A proline in an exposed loop marks this site on an archaeal HTH arsR-type domain-containing protein, with hydrophobic side chains and glutamates nearby. The starting design is a helical minibinder of 77 residues. Nothing here comes from experiment: structures and binding effects alike are computed predictions.

Target: MNYFICMDYDMLAFVKDGKYRIKVLQYLRDNPRLSSEIASYLAIKPASTSRILRDLKDKGLVNSISENTRTVLYSLSDKGKKILEVLK

Starting binder: SISPEEEERRVRELIGMYRRVARILRRALRRGLLSYEIILGTLNSIYRNRGYKSERERRIFLAFKRELRGELKEMAQ

Backbone model:
Amino acid sequence: MNYFICMDYDMLAFVKDGKYRIKVLQYLRDNPRLSSEIASYLAIKPASTSRILRDLKDKGLVNSISENTRTVLYSLSDKGKKILEVLK
Amino acid sequence: SISPEEEERRVRELIGMYRRVARILRRALRRGLLSYEIILGTLNSIYRNRGYKSERERRIFLAFKRELRGELKEMAQ
Repeated sequence: MNYFICMDYDMLAFVKDGKYRIKVLQYLRDNPRLSSEIASYLAIKPASTSRILRDLKDKGLVNSISENTRTVLYSLSDKGKKILEVLK
Repeated sequence: SISPEEEERRVRELIGMYRRVARILRRALRRGLLSYEIILGTLNSIYRNRGYKSERERRIFLAFKRELRGELKEMAQ
């Protein structure tokens, strides 16, 4: 119980730090999305989108499946779903 | 409007993109990473979010969507 609460707290701070992290997690709630779809949704450059997604993936909040660096499908992990439920 | 040369380049890129997406979605289904229902939602989302410059591009995408959906349905049974 305690370390679950501690991990959630650290992860909540990470997700709240920055303009786009929450938006990306919310956009992935209903469906997996291509990185290009996420970039369009956020109206930012592909490179900026890739950095946001790498940070989220490194924290275990999203999963990815790819054929190459240009075609990457992202989905919410179980951890990402739980964090999003707490944020409401 | 776009030139025939530009349209042909866009069509080739579209076909390549959808072949890569198809391989990703087949792998996701085979490995149990995504359910069939979620994969259908993913495919529909990609279709809705794609901007097209020509009716030819739109028709090609619809054909790929239809074929892939049928293949994935067979795989899920």

Each candidate is made from the parent sequence, meaning the best design so far, and compared with it.

## Candidate 1: R20Y, R23Y, I46K

In the binder's first helix, Arg20 hydrogen-bonds to target Thr71, close to the like-charged target Arg70, and Arg23 forms a salt bridge with target Glu67. Binder Ile46, in the second helix, rests against target Leu34.

Note that these replacements are expected to weaken the complex greatly, so the parent stays. No reliable bound arrangement emerges. Losing a salt bridge and placing a charge against leucine could both hurt, but their effects cannot be separated.

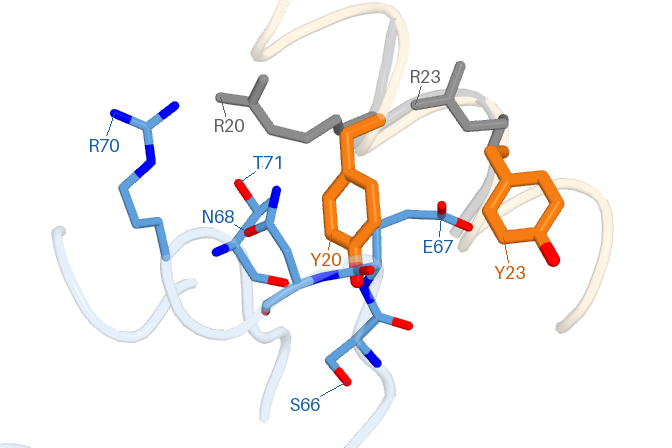
R20Y and R23Y laid onto the parent's pose near target Glu67, Arg70 and Thr71, with old side chains gray, new ones orange and target residues blue. Throughout, dashed lines are the polar contacts of just the one model drawn; the text counts only contacts that most of the models share.

## Candidate 2: L33I

Binder Leu33, in the loop after the first helix, lies against target Ile65. Here its isomer, isoleucine, is examined.

Predicted binding is essentially unaffected, and the parent is retained. Ile33 only grazes Ile65, suggesting that this contact can loosen at little cost.

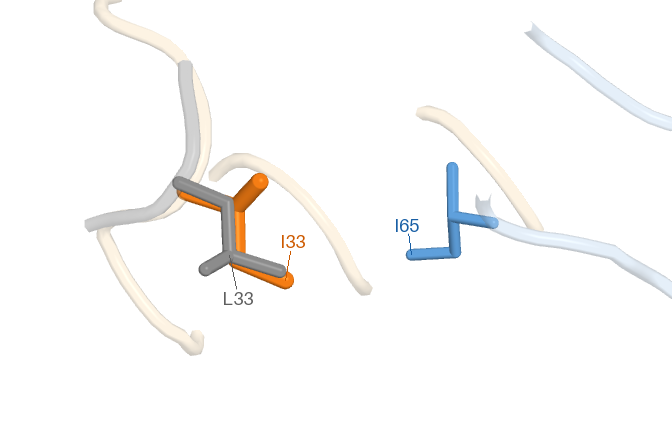
L33I beside target Ile65.

## Candidate 3: R23H, A28P, L33F

Binder Arg23 pairs with target Glu67, while binder Ala28 brushes target Ile65 and binder Leu33 leans on it.

The bottom line is much poorer predicted binding, and the set is dropped. The binder cannot be placed with confidence. Proline may disrupt the first helix, though a lost salt bridge or the bulky phenylalanine could also contribute.

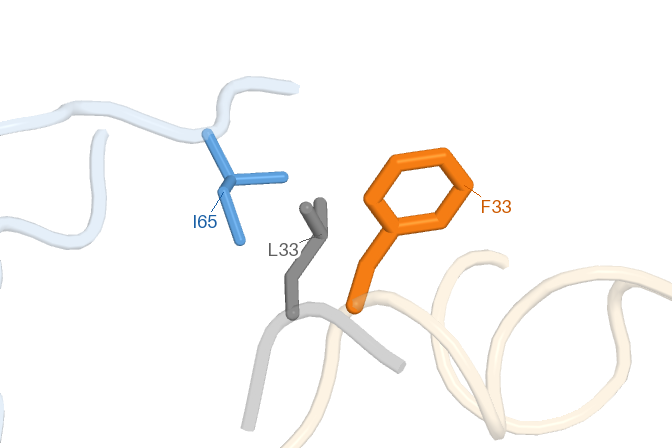
L33F laid onto the parent's pose beside target Ile65.

## Candidate 4: V21N

Binder Val21, in the first helix, makes a hydrophobic contact with target Leu34.

As I read the prediction, V21N is a large loss for binding, so valine stays. There is no dependable complex to inspect. Asparagine's amide needs hydrogen-bond partners, which this greasy spot probably cannot supply.

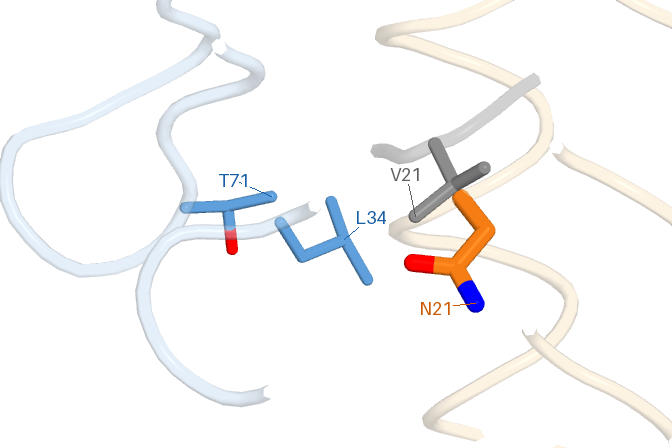
V21N with target Leu34 and Thr71.

## Candidate 5: I38K

Binder Ile38, in the second helix, sits against the target's loop proline, Pro32.

Once I38K is in the sequence, affinity is predicted to be lower, and the parent stands. Lys38 makes only glancing contact with target Asp30 and Pro32. It appears to give up packing without earning a salt bridge in return.

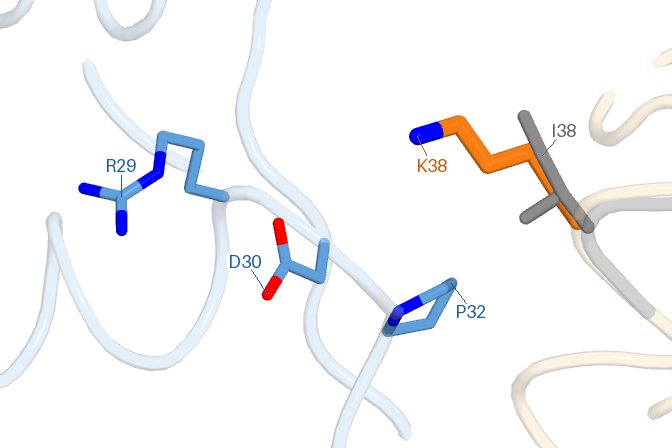
I38K near target Arg29, Asp30 and Pro32.

## Candidate 6: I38Q

The same binder isoleucine, resting on target Pro32, now becomes glutamine.

Assessed for binding to the target, this variant is predicted to bind more strongly, and it becomes the parent sequence. Gln38 keeps the proline contact. Binder Thr42 meanwhile trades its packing against target Pro32 and Leu73 for a hydrogen bond to the Pro32 backbone. A neutral amide may suit this spot by covering the proline, as lysine does not, while tolerating water better than isoleucine.

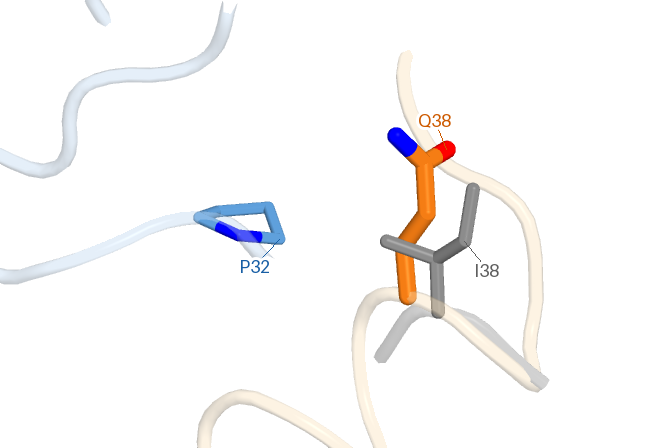
I38Q beside target Pro32.

## Candidate 7: R27K, L33I, S45Q

Binder Arg27 hydrogen-bonds to the backbone of target Ser66 and pairs with target Glu67. Binder Leu33 contacts target Ile65, and binder Ser45 hydrogen-bonds to target Arg33 and Glu37.

Note that this combination is expected to weaken the complex severely, and it is not kept. Lys27 preserves arginine's interactions, and both it and Ile33 touch Ile65, but Gln45 loses serine's hydrogen bonds. Binder Gln38 and Thr42 also lose hold of target Pro32, as binder Leu34 does of target Ile65. The longer side chain at position 45 may push the second helix away, although it is not tested alone.

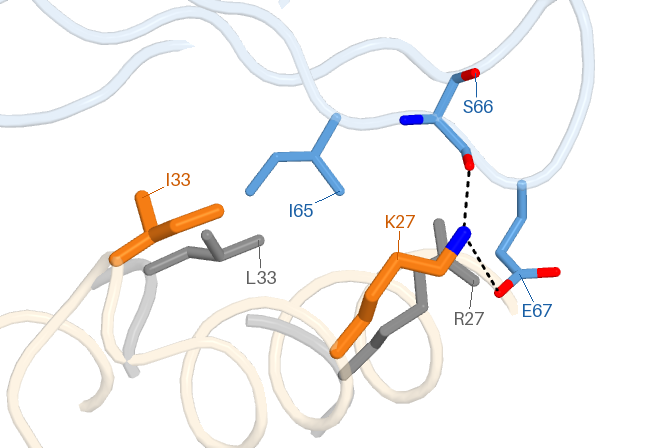
R27K and L33I with target Ile65, Ser66 and Glu67.

## Candidate 8: T42A

Binder Thr42 hydrogen-bonds to the backbone of target Pro32. Here alanine, which has no hydroxyl, is examined.

Modelled binding is enhanced, and T42A joins the parent sequence. Ala42 nestles against the proline. A hydrogen bond must repay the cost of stripping water from its partners, so a small, close-fitting methyl group may be the better bargain.

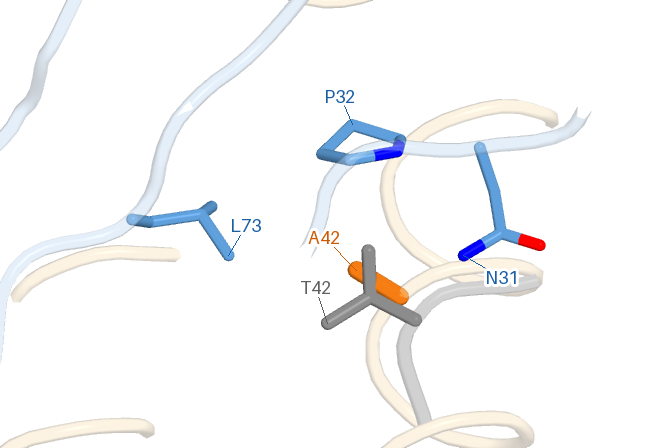
T42A with target Asn31, Pro32 and Leu73.

## Candidate 9: A42V

Binder Ala42, lying against target Pro32, grows into a branched valine.

The bottom line on A42V is far poorer computed binding, so alanine remains. Val42 reaches target Leu73 as well as Pro32, but more contact need not mean a better fit. The space is probably tight, and the similarly sized threonine may have offset its bulk with a hydrogen bond that valine cannot make.

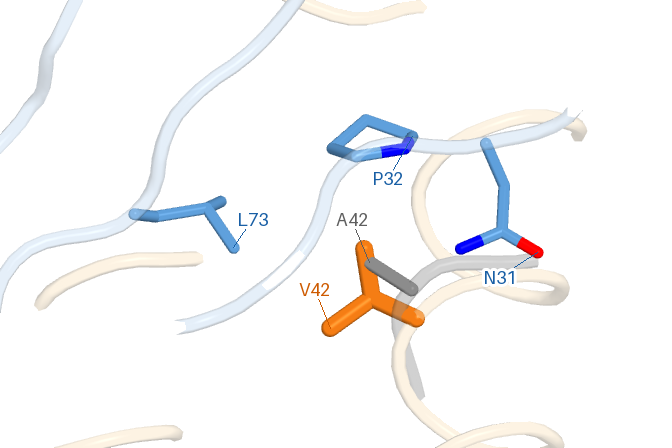
A42V with target Asn31, Pro32 and Leu73.

## Candidate 10: L25N

Binder Leu25, in the first helix, only skims target Leu73.

The way I see it, L25N is a heavy predicted loss for binding, and leucine stays. Asn25 skims the same residue, so the contacts do not explain the result. Leucine may instead support the binder's own hydrophobic core.

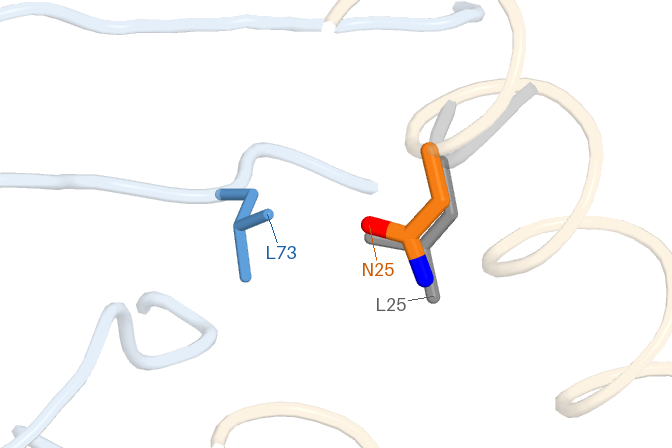
L25N near target Leu73.

## Candidate 11: R23I, I24L, L33V

Binder Arg23 pairs with target Glu67, and binder Ile24 fits among target Ile65, Ser66, Thr71 and Leu73. Binder Leu33 also meets Ile65.

With these replacements in place, affinity is expected to fall, and the parent is unchanged. Ile23 touches Glu67 but cannot form a salt bridge, Leu24 exchanges Leu73 for Glu67, and Val33 scarcely reaches Ile65. That target isoleucine gains contact with binder Arg27 and loses it with binder Leu34. Either the missing charge pair or the shifted packing could account for the decline.

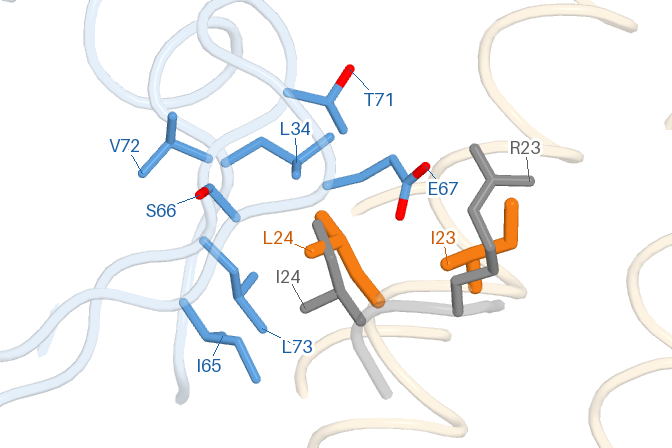
I24L and R23I with target Ile65, Ser66, Glu67, Thr71 and Leu73.

## Candidate 12: Y18L, R50Y, A63K

Binder Tyr18 lies in the first helix, Arg50 in a loop and Ala63 in the third helix. None has a lasting contact with the target.

When its binding is assessed, the variant is predicted to hold the target more strongly, and all three replacements enter the parent sequence. The new residues make no steady target contact either, and a hydrogen bond from the binder's Ile46 backbone to target Glu37 disappears. The contacts leave the gain unexplained, though an effect on the binder's fold is possible.

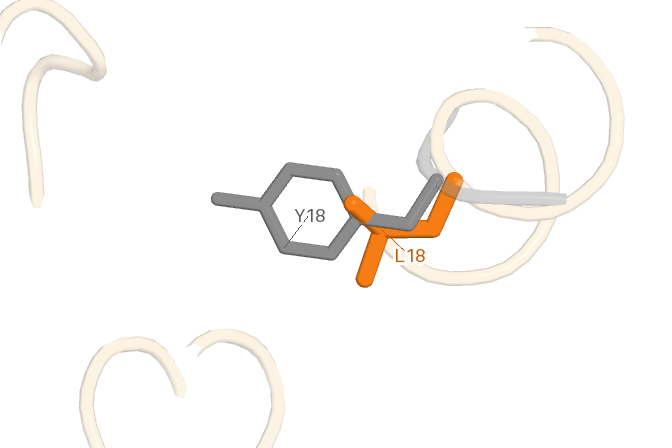
Y18L, with no target residue close enough to draw.

## Candidate 13: L29F, G51D, F64W

Binder Leu29 in the first helix, Gly51 in a loop and Phe64 in the third helix all lack persistent target contacts.

Note that these replacements are expected to leave the complex about as stable as before, and they are not adopted. The new side chains also stay clear of the target. Binder Val21 picks up contact with target Leu34, with no evident net benefit.

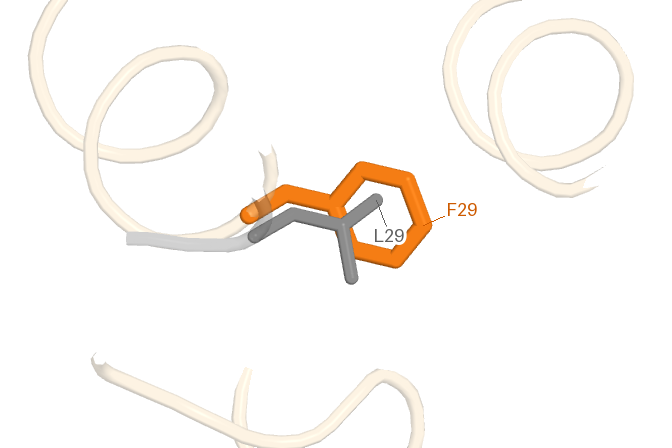
L29F, with no target residue near enough to show.

## Candidate 14: L34Y, I46L, K63A

The binder's loop residue Leu34 spans target Pro32 and Ile65. Binder Ile46 touches the target's own Leu34, while binder Lys63 has no steady target partner. Here all three are replaced together.

Predicted binding is sharply diminished, so the parent stands. Tyr34 keeps leucine's contacts, reaches target Leu73 and hydrogen-bonds to target Ser75, while Leu46 adds target Glu37. Binder Val21 and Arg27 gain packing, but binder Leu33 and Asn49 lose theirs against target Ile65 and Glu37, respectively. The large ring may unsettle its neighbors, though the other replacements could matter as much.

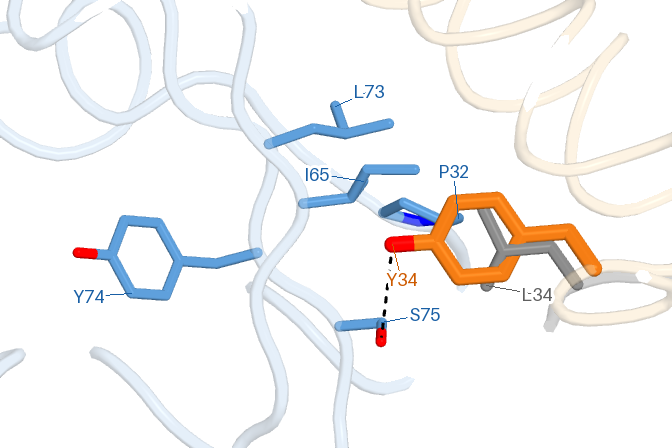
L34Y among target Pro32, Ile65, Leu73 and Ser75.

## Candidate 15: R27K

Binder Arg27 links the first helix to the target's Ser66 backbone and Glu67 side chain.

The bottom line on R27K is that predicted binding is about the same, and arginine is retained. Lys27 keeps both links and adds contact with target Ile65, while binder Arg20 slips off Glu67. Either long, positive side chain seems to serve. Since R27K and L33I are each tolerated alone, albeit in different parents, suspicion in candidate 7 falls on S45Q or on the combination.

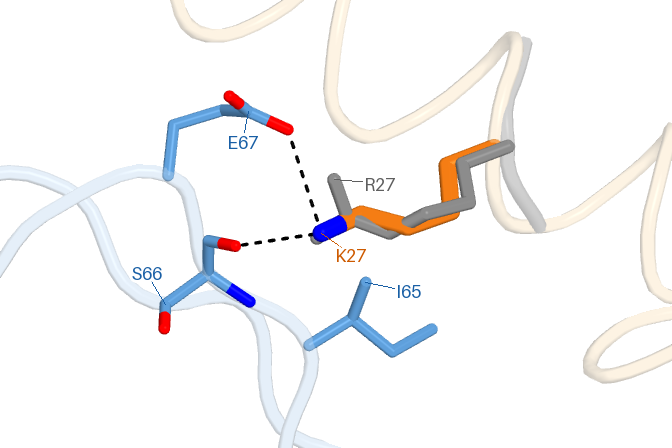
R27K with target Ile65, Ser66 and Glu67.

## Candidate 16: L34I

Binder Leu34, bridging target Pro32 and Ile65, becomes an isomer that branches nearer the backbone.

To my eye, L34I is a loss for modelled binding, and leucine remains. Ile34 holds Pro32 but lets go of Ile65. At target Glu37, binder Ile46 regains its backbone hydrogen bond and binder Asn49 loses packing. Leucine's shape probably lets it span a gap that isoleucine cannot.

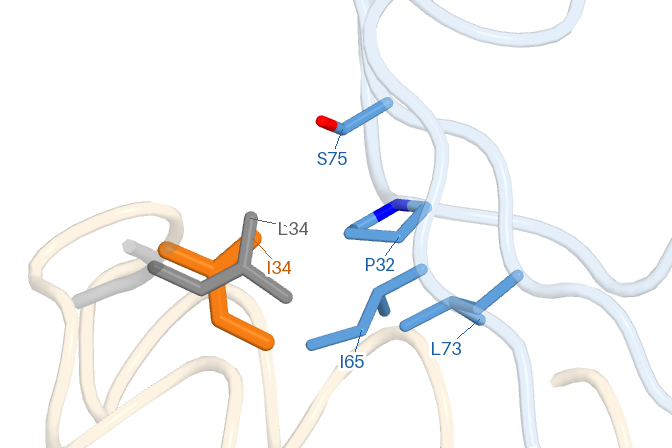
L34I with target Pro32, Ile65, Leu73 and Ser75.

## Candidate 17: N49M

Binder Asn49, in the second helix, hydrogen-bonds to target Tyr27 and Glu37 and also lies against the glutamate.

Once N49M is in the sequence, computed affinity is lower, so asparagine stays. Met49 still touches Glu37, but the hydrogen bonds are gone. Nonpolar contact appears to be a poor substitute at this polar patch.

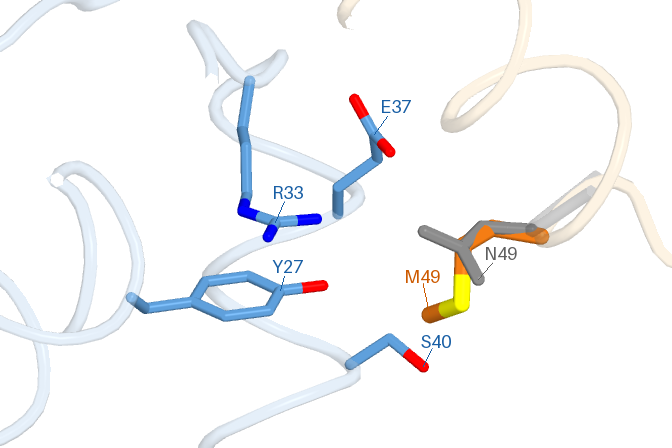
N49M with target Tyr27, Arg33, Glu37 and Ser40.

## What this target wants

The best design overall is candidate 12, which carries Y18L, I38Q, T42A, R50Y and A63K. It is predicted to bind far better than the starting design, with a confidently modelled interface.

Final binder: SISPEEEERRVRELIGMLRRVARILRRALRRGLLSYEQILGALNSIYRNYGYKSERERRIFLKFKRELRGELKEMAQ

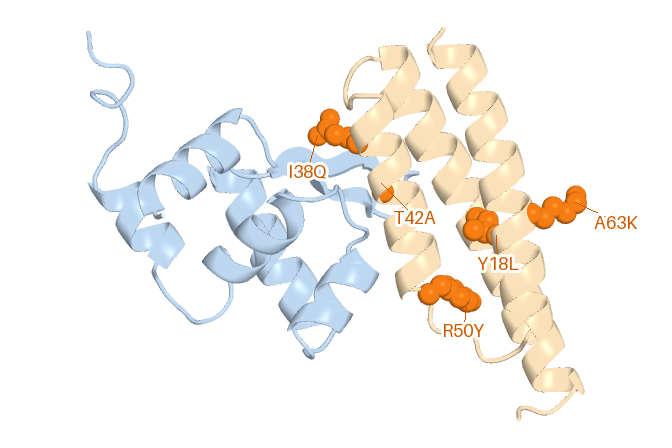
The final complex, with the target pale blue, the binder pale orange and side chains that differ from the start as orange spheres.

Around target Pro32, the predictions favor a close fit: glutamine at binder position 38, a small alanine at 42, and leucine at 34 reaching across to target Ile65. Binder Ile24, Leu33 and Ile46 supply further hydrophobic contact, with isoleucine tolerated at 33. Positions 24 and 46 change only alongside others, so their exact preferences remain uncertain.

The favored designs also keep polar partners on either side. Binder Arg20 meets target Thr71, and positive side chains at binder positions 23 and 27 pair with target Glu67. The binder's short Ser45 and Asn49 share target Glu37 and hydrogen-bond to target Arg33 and Tyr27, respectively.

On the binder, the predictions argue against asparagine at 21 or 25, isoleucine at 34, lysine at 38, valine at 42 and methionine at 49. They favor well-matched shape and polarity over sheer added contact, and they support keeping Leu18, Tyr50 and Lys63 as a set, even though none steadily touches the target.